The starting design was an antibody Fv of 225 residues, comprising the variable domains of a heavy chain (HC) and a light chain (LC). It sat against a helix and the following loop of an EthD domain-containing protein from Mycobacterium. The structures and outcomes described here were all computed, not measured, so every effect on binding is a prediction.

Target sequence: MPHAIMLAFTQPTSPESEEAFNDWYSNKHIRDLVTIPGVIAATRYEIAHDVETLPGVGGPEQKYLAIYEIEGETDADLESFAETLRNALTDGTADISVHLDMTRLGASLCLPLTERLERAATTETSPA

Starting design: VH: QVQLQQSGPELEKPGASVKISCKASGYDFTYSTINWVKQSHGKSLEWIGLILIPLGLISYNQKFRGKATLTVDKSSSTAYMDLLSLTSEDSAVYFCARRDFTEPYQFYWGSGTPVTVSS VL: DIELTQSPAIMSASPGEKVTMTCSASSSVDDIHWYQQKSGTSPKRWIYDTSNLASGVPGRFSGSGSGNSYSLTISSVEAEDDATYYCQQLSSLFTTFGSGTKVEIK

Predicted starting complex, target first:
Amino acid sequence: MPHAIMLAFTQPTSPESEEAFNDWYSNKHIRDLVTIPGVIAATRYEIAHDVETLPGVGGPEQKYLAIYEIEGETDADLESFAETLRNALTDGTADISVHLDMTRLGASLCLPLTERLERAATTETSPA
Amino acid sequence: QVQLQQSGPELEKPGASVKISCKASGYDFTYSTINWVKQSHGKSLEWIGLILIPLGLISYNQKFRGKATLTVDKSSSTAYMDLLSLTSEDSAVYFCARRDFTEPYQFYWGSGTPVTVSS
Amino acid sequence: DIELTQSPAIMSASPGEKVTMTCSASSSVDDIHWYQQKSGTSPKRWIYDTSNLASGVPGRFSGSGSGNSYSLTISSVEAEDDATYYCQQLSSLFTTFGSGTKVEIK
């Protein structure tokens, strides 16, 4: 089974703070979070708002997404991770910049429902 | 008008506990932090801790862990600080201060609550 | 765990003099804020985001700096500037104050 994940949807407080926000998040915050027990890996994304997925289908309002692969197989494991995360934020292991817009912060913990499904490679077999 | 109204002066005995209140008005209490700061007579400002209200996170200066307990009552827009096991070293003025999540990122200070611990 | 060291701790000045005080951070910070506090009162917002004057602050005050080193300057001190000035660094979860610079006007 794939790892559970945490999704963090974020944005800066203003266009003027965006450079500082991204610098902090990419160069400090994500590295601090990967040190937290239970975090396996992390990747940051910019949400491509100028690219429409499907007509009439909206997406999140935030500009950025971080995906954290985390240990856990049950809701109880996810609750335990959430407590570990809260402790790390309050004991100084990780911090939150003033440039993060708290009014538009979204976060979710997710369990996998399937194995990782890959598209099969196309192979041609030459007749003998 | 934004205001932080703190409870009045306290006179307490060593070993007692005290609860100081900080009532906010004139802004959206839920989108802010409430900070607590100690200032002993003739000394500098010491940050005690904060509540990051939207996330329910409480952050303490390590020096004040076990001494101070921070809580909020969202329905009354009131923050509280409990000081435990008082000694004469706890005699000080205690300020609450809010910080909104927009610029400027500065504190808006309450009026202060004097606490005197006498023997 | 950022520490802010203010210098000098105490200074005297006569009206009309230019004074400068410093705030050194133990590691690089984005911005420093300043507060003025007079005896028996709450601190007042004075300078935010390093260089912006808070509402009602006289134009003789200015702030500057970057990285680890920040300063507050009063171009021509007045009697009403007799106060203690504190620098501050903050995040959404933590705050650090400097030790303060007490300015005494003769």

Numbering is sequential along each chain. Binder residues carry the prefix HC or LC, and unprefixed residues belong to the target.

CDR-L3 ran along the target loop. LC S91 hydrogen-bonded to D95, LC S92 to the backbone of I96 and S97, and LC L90 touched V98. LC L93 and LC F94 covered the junction of helix and loop, from L89 to I96. HC L52 and HC L55 of CDR-H2 met M102, as did HC F101 of CDR-H3, while HC L57 rested on the helix and HC Y31 on T103. Each trial was compared with the baseline, the best design up to that point.

In trial 1, variant HC Y105H/LC F94G showed a large loss in predicted affinity. The CDR-H3 tyrosine had hydrogen-bonded to T13 and lain against V98 and H99, whereas the shorter histidine reached only V98. LC F94 had covered T90, G92 and D95, and glycine, lacking a side chain, made no lasting contact. Either loss could have been responsible, and the starting design remained the baseline.

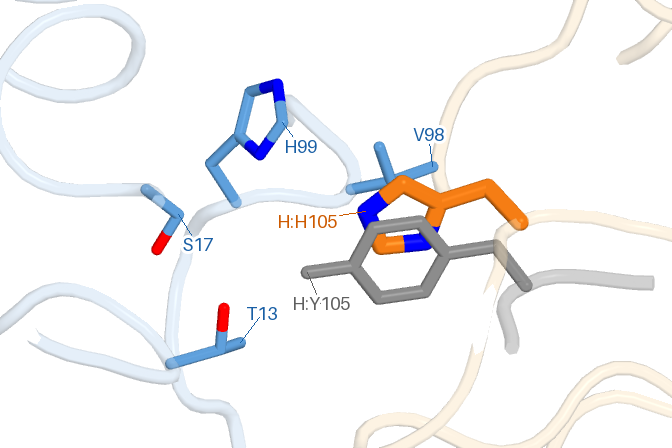
HC Y105H near target T13, V98 and H99, with the old side chain in gray, the new one in orange and target residues in blue. In every panel, a dashed line is a polar contact in that particular model; the text goes by what most predictions agree on, which may be fewer bonds.

Relative to the baseline, LC L93M (trial 2) was predicted to bind about the same. Methionine kept the contact with I96 but exchanged L89 and D95 for T90, and framework residue HC R65 lost its hydrogen bond to the T90 backbone. The site appeared to tolerate another hydrophobic side chain of similar size, but the replacement was not kept.

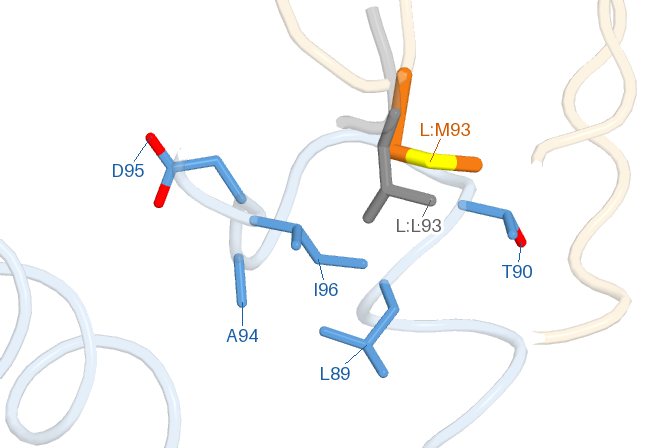
LC L93M beside target L89, T90, D95 and I96.

When HC L52Q was applied in trial 3, modelled binding weakened sharply. Leucine had rested against M102, and with glutamine the Fv could not be placed reliably on the target. A polar amide was probably a poor partner for the nonpolar methionine side chain. The baseline was unchanged.

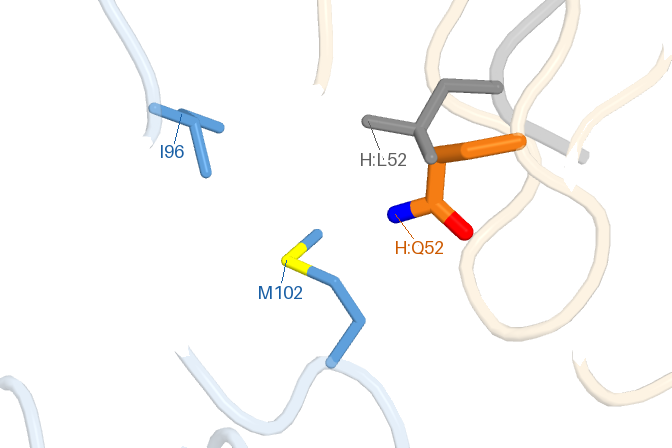
HC L52Q near target I96 and M102.

In trial 4, variant LC S91T/T95V gave a gain in predicted affinity. LC T91 preserved the serine's hydrogen bond to D95 and, with an extra methyl group, also fitted against that residue, although LC L90 lost contact with V98. LC position 95 had no persistent target contact as either threonine or valine. The added packing was the more visible explanation, but an indirect effect of the valine on CDR-L3 could not be excluded. The pair entered the baseline.

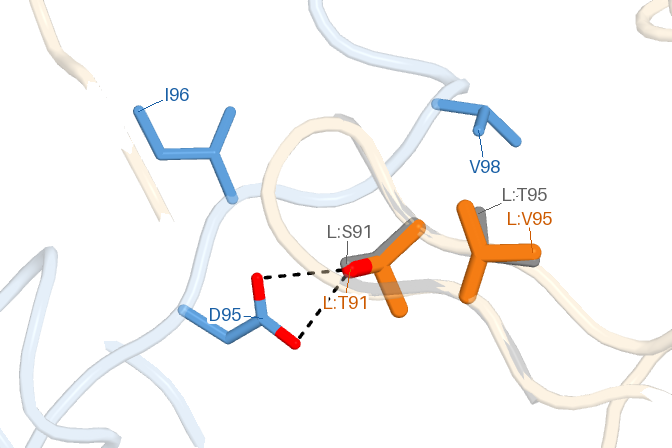
LC S91T/T95V with target D95, I96 and V98.

Compared with this baseline, HC L52I/LC L93M (trial 5) was predicted to bind worse and was discarded. HC I52 still met M102, but HC L55 no longer did, while HC F101 gained T103. LC M93 retained the leucine's partners and added T90. Since LC L93M alone had been neutral in the starting design, the differently branched isoleucine was the likelier cause, perhaps because it disturbed the packing around M102.

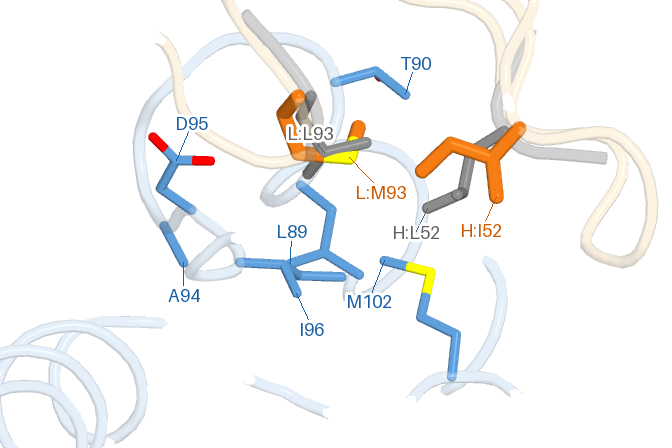
LC L93M and HC L52I with target L89, T90, I96 and M102.

When LC S92I was applied in trial 6, computed binding remained essentially unchanged. Isoleucine kept the main-chain hydrogen bond to I96 and extended hydrophobic contact to V98 and M102, but gave up the serine's bond to the S97 backbone. HC Y105 lost its hold on H99 and bonded to the V98 backbone, LC D30 bonded to H99, and LC L93 left D95. These gains and losses may have cancelled, and serine was retained.

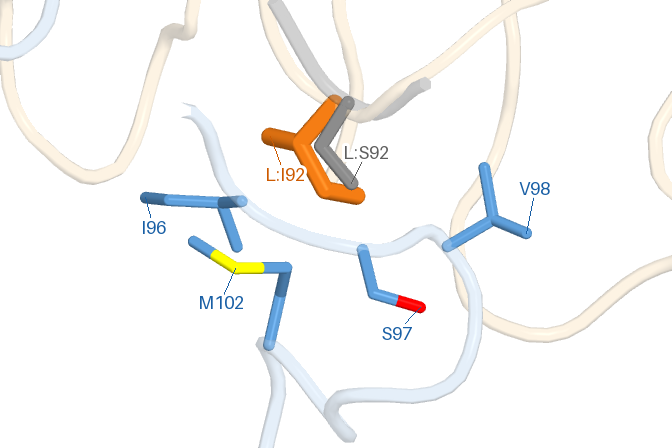
LC S92I among target I96, S97, V98 and M102.

In trial 7, variant LC D31E/L93F showed a gain in predicted affinity and became the baseline. The CDR-L1 aspartate had made no stable contact, but glutamate, one methylene longer, reached H99 and hydrogen-bonded to it. LC F93 laid its ring against L89, T90 and I96, trading the leucine's D95 contact for T90. On the heavy chain, HC S59 gained T90 and HC F101 gained T103, while HC L55 left M102 and L105 and HC L57 left L89. Both the longer acid and the broader hydrophobic surface plausibly helped, but their contributions were not separated.

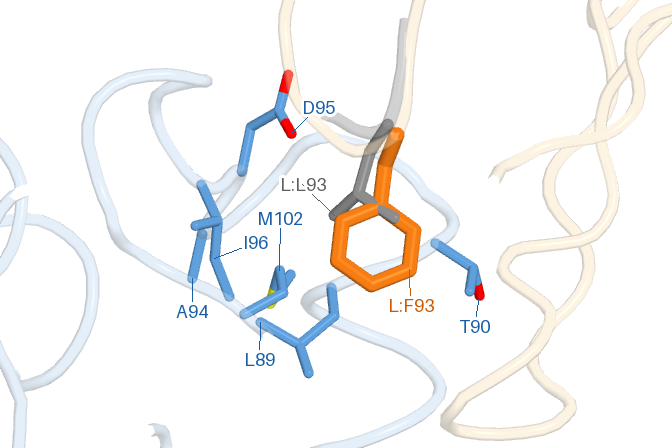
LC L93F against target L89, T90 and I96.

Relative to the baseline, LC F93S/F94N (trial 8) was predicted to bind far worse. The adjacent rings had covered L89 through G92, along with D95 and I96, and the variant had no dependable bound position. Substituting small polar groups for both probably removed much of the surface that anchored CDR-L3. The phenylalanines were kept.

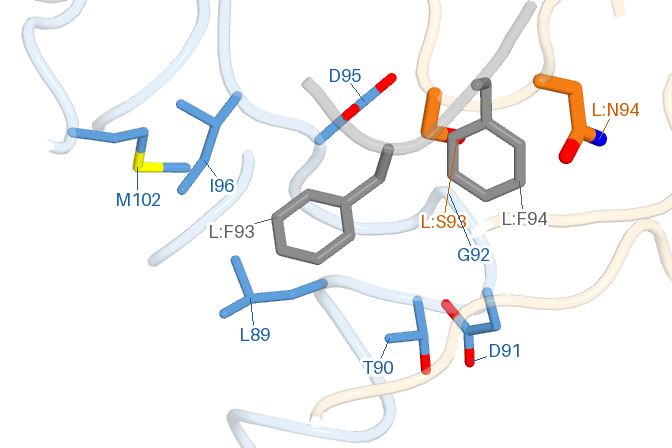
LC F93S/F94N laid onto the earlier design's pose, near target L89, T90, D91, G92, D95 and I96.

When LC S92I was applied again in trial 9, modelled binding strengthened. As before, isoleucine retained the main-chain bond to I96, lost the bond to S97 and filled the space among I96, V98 and M102. HC R99 also came against V98, while HC F101 left T103. The replacement's own contacts matched those in trial 6, so the difference presumably lay in its surroundings, which now included LC F93 and the bond from LC E31 to H99. It was carried forward.

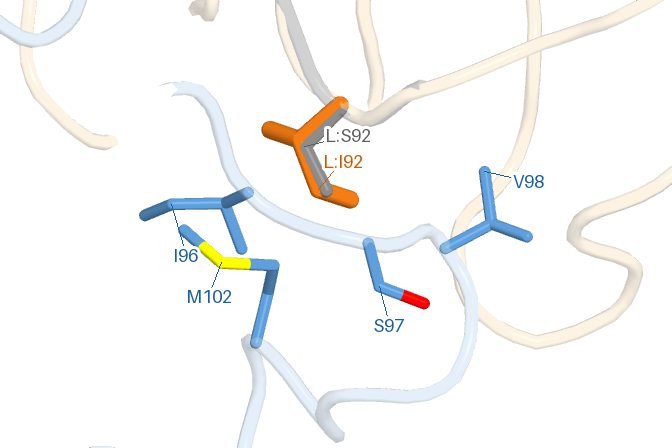
LC S92I with target I96, S97, V98 and M102.

In trial 10, variant HC S59L/LC D30T showed a large loss in predicted affinity and was dropped. HC S59 had sat against T90, whereas LC D30 had only grazed A20 and H99. No reliable arrangement of the complex emerged. Leucine may have been too bulky so close to the helix, although a contribution from the threonine remained possible.

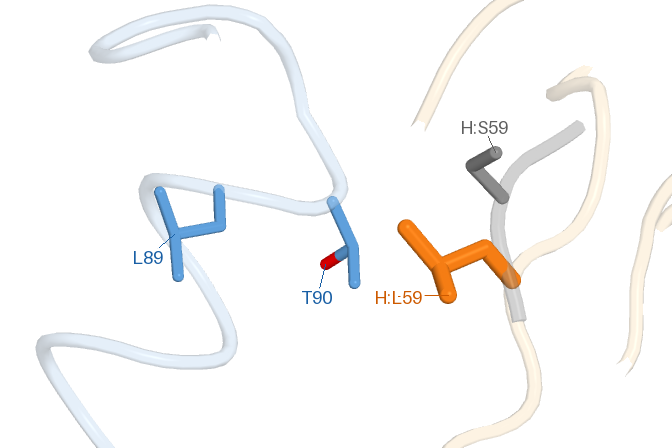
HC S59L beside target L89 and T90.

Against the same baseline, HC Y105S/LC E31Y (trial 11) was predicted to bind worse and was not adopted. HC Y105 had by then only brushed V98 and H99, and serine made no sustained contact. LC Y31 lay against H99 without the glutamate's hydrogen bond. LC D30 bonded to H99 instead, and HC R99 lost V98. An acid may have suited the histidine better than a ring did, but the HC replacement confounded the comparison.

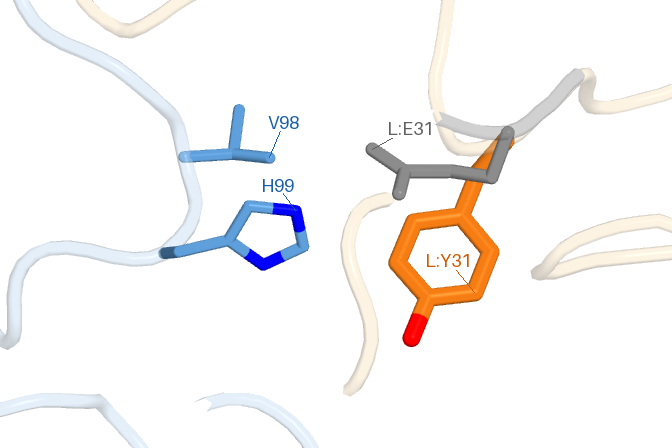
LC E31Y near target V98 and H99.

When LC E31V/F93N was applied in trial 12, computed binding weakened, and the baseline stood. Valine could not hydrogen-bond to H99, which again paired with LC D30. Asparagine bonded to the backbone of L89, A94 and I96 but lost the ring's packing on L89 and T90. LC T91 also lost its bond to D95, and HC S59 left T90, although HC L55 and HC L57 regained M102 and L89, respectively. The new polar contacts apparently did not compensate for the combined losses.

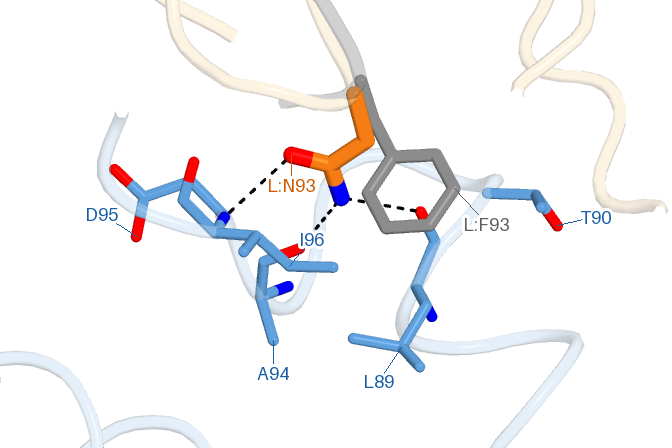
LC F93N with target L89, T90, A94, D95 and I96.

In trial 13, variant HC S59N showed a large loss in predicted affinity and was set aside. Asparagine still touched T90 and added a hydrogen bond to its backbone, and CDR-H3 gained contacts with V98 and T103. However, HC L57 left R86, LC F93 lost a backbone bond to D95, and LC D30 came near the similarly charged D23. Together with trial 10, this suggested that a side chain larger than serine shifted the Fv unfavorably, even when it formed a new bond.

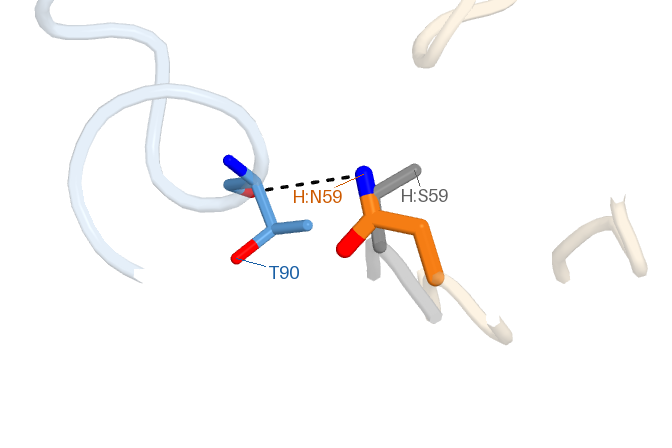
HC S59N beside target T90.

Relative to the baseline, HC I58T/LC F93S (trial 14) was predicted to bind far worse and was discarded. HC position 58 only skimmed T90 with either side chain. LC S93 bonded to the L89 backbone but lost the ring's contacts with L89, T90 and I96, while HC L55 gained M102 and HC L57 gained T90. Loss of the ring was the more likely cause, consistent with trials 8 and 12, although it was never tested alone.

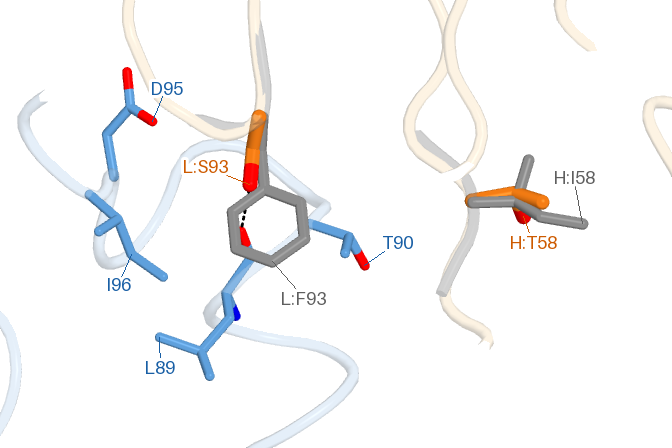
LC F93S and HC I58T with target L89, T90, D95 and I96.

When HC F101L/LC I92A was applied in trial 15, modelled binding weakened, and neither replacement was kept. HC L101 still met M102. LC A92 preserved the main-chain bond and packing with I96 but was too short to reach V98 or M102. HC P104 gained V98, and HC S59 lost T90. Shrinking both side chains probably left the hydrophobic patch around M102 less well covered.

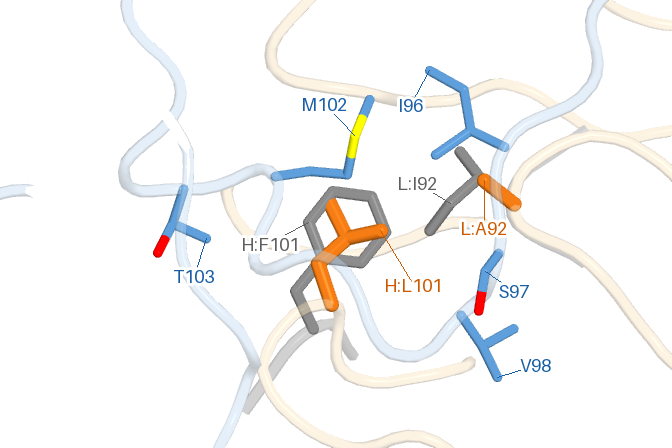
LC I92A and HC F101L with target I96, V98, M102 and T103.

The best design overall was the one obtained in trial 9. It carried LC D31E/S91T/S92I/L93F/T95V with an unchanged HC, had a confidently modelled interface, and was predicted to bind far better than the starting design.

Final design: VH: QVQLQQSGPELEKPGASVKISCKASGYDFTYSTINWVKQSHGKSLEWIGLILIPLGLISYNQKFRGKATLTVDKSSSTAYMDLLSLTSEDSAVYFCARRDFTEPYQFYWGSGTPVTVSS VL: DIELTQSPAIMSASPGEKVTMTCSASSSVDEIHWYQQKSGTSPKRWIYDTSNLASGVPGRFSGSGSGNSYSLTISSVEAEDDATYYCQQLTIFFVTFGSGTKVEIK

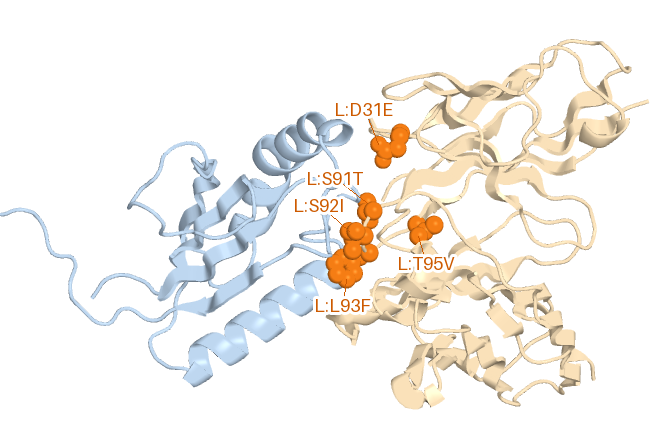
The whole final complex, with the target in pale blue, the binder in pale orange and side chains differing from the start as orange spheres.

The predictions favored a binder that covered the target's helix end and loop with large hydrophobic side chains, chiefly from CDR-L3. Phenylalanines at LC 93 and LC 94 covered the stretch from L89 to I96. Isoleucine at LC 92 bridged I96, V98 and M102 while keeping a main-chain bond to I96, though it helped only once LC E31 and LC F93 were present. M102 was best served by leucine at HC 52, with phenylalanine alongside at HC 101. The favored polar partners were threonine at LC 91 for D95 and glutamate at LC 31 for H99, each introduced as part of a pair, and a small serine at HC 59 beside T90. The models argued against glutamine at HC 52, larger residues at HC 59, and variants that shrank LC 92 to alanine or replaced the CDR-L3 rings with small or polar residues, even where new hydrogen bonds formed.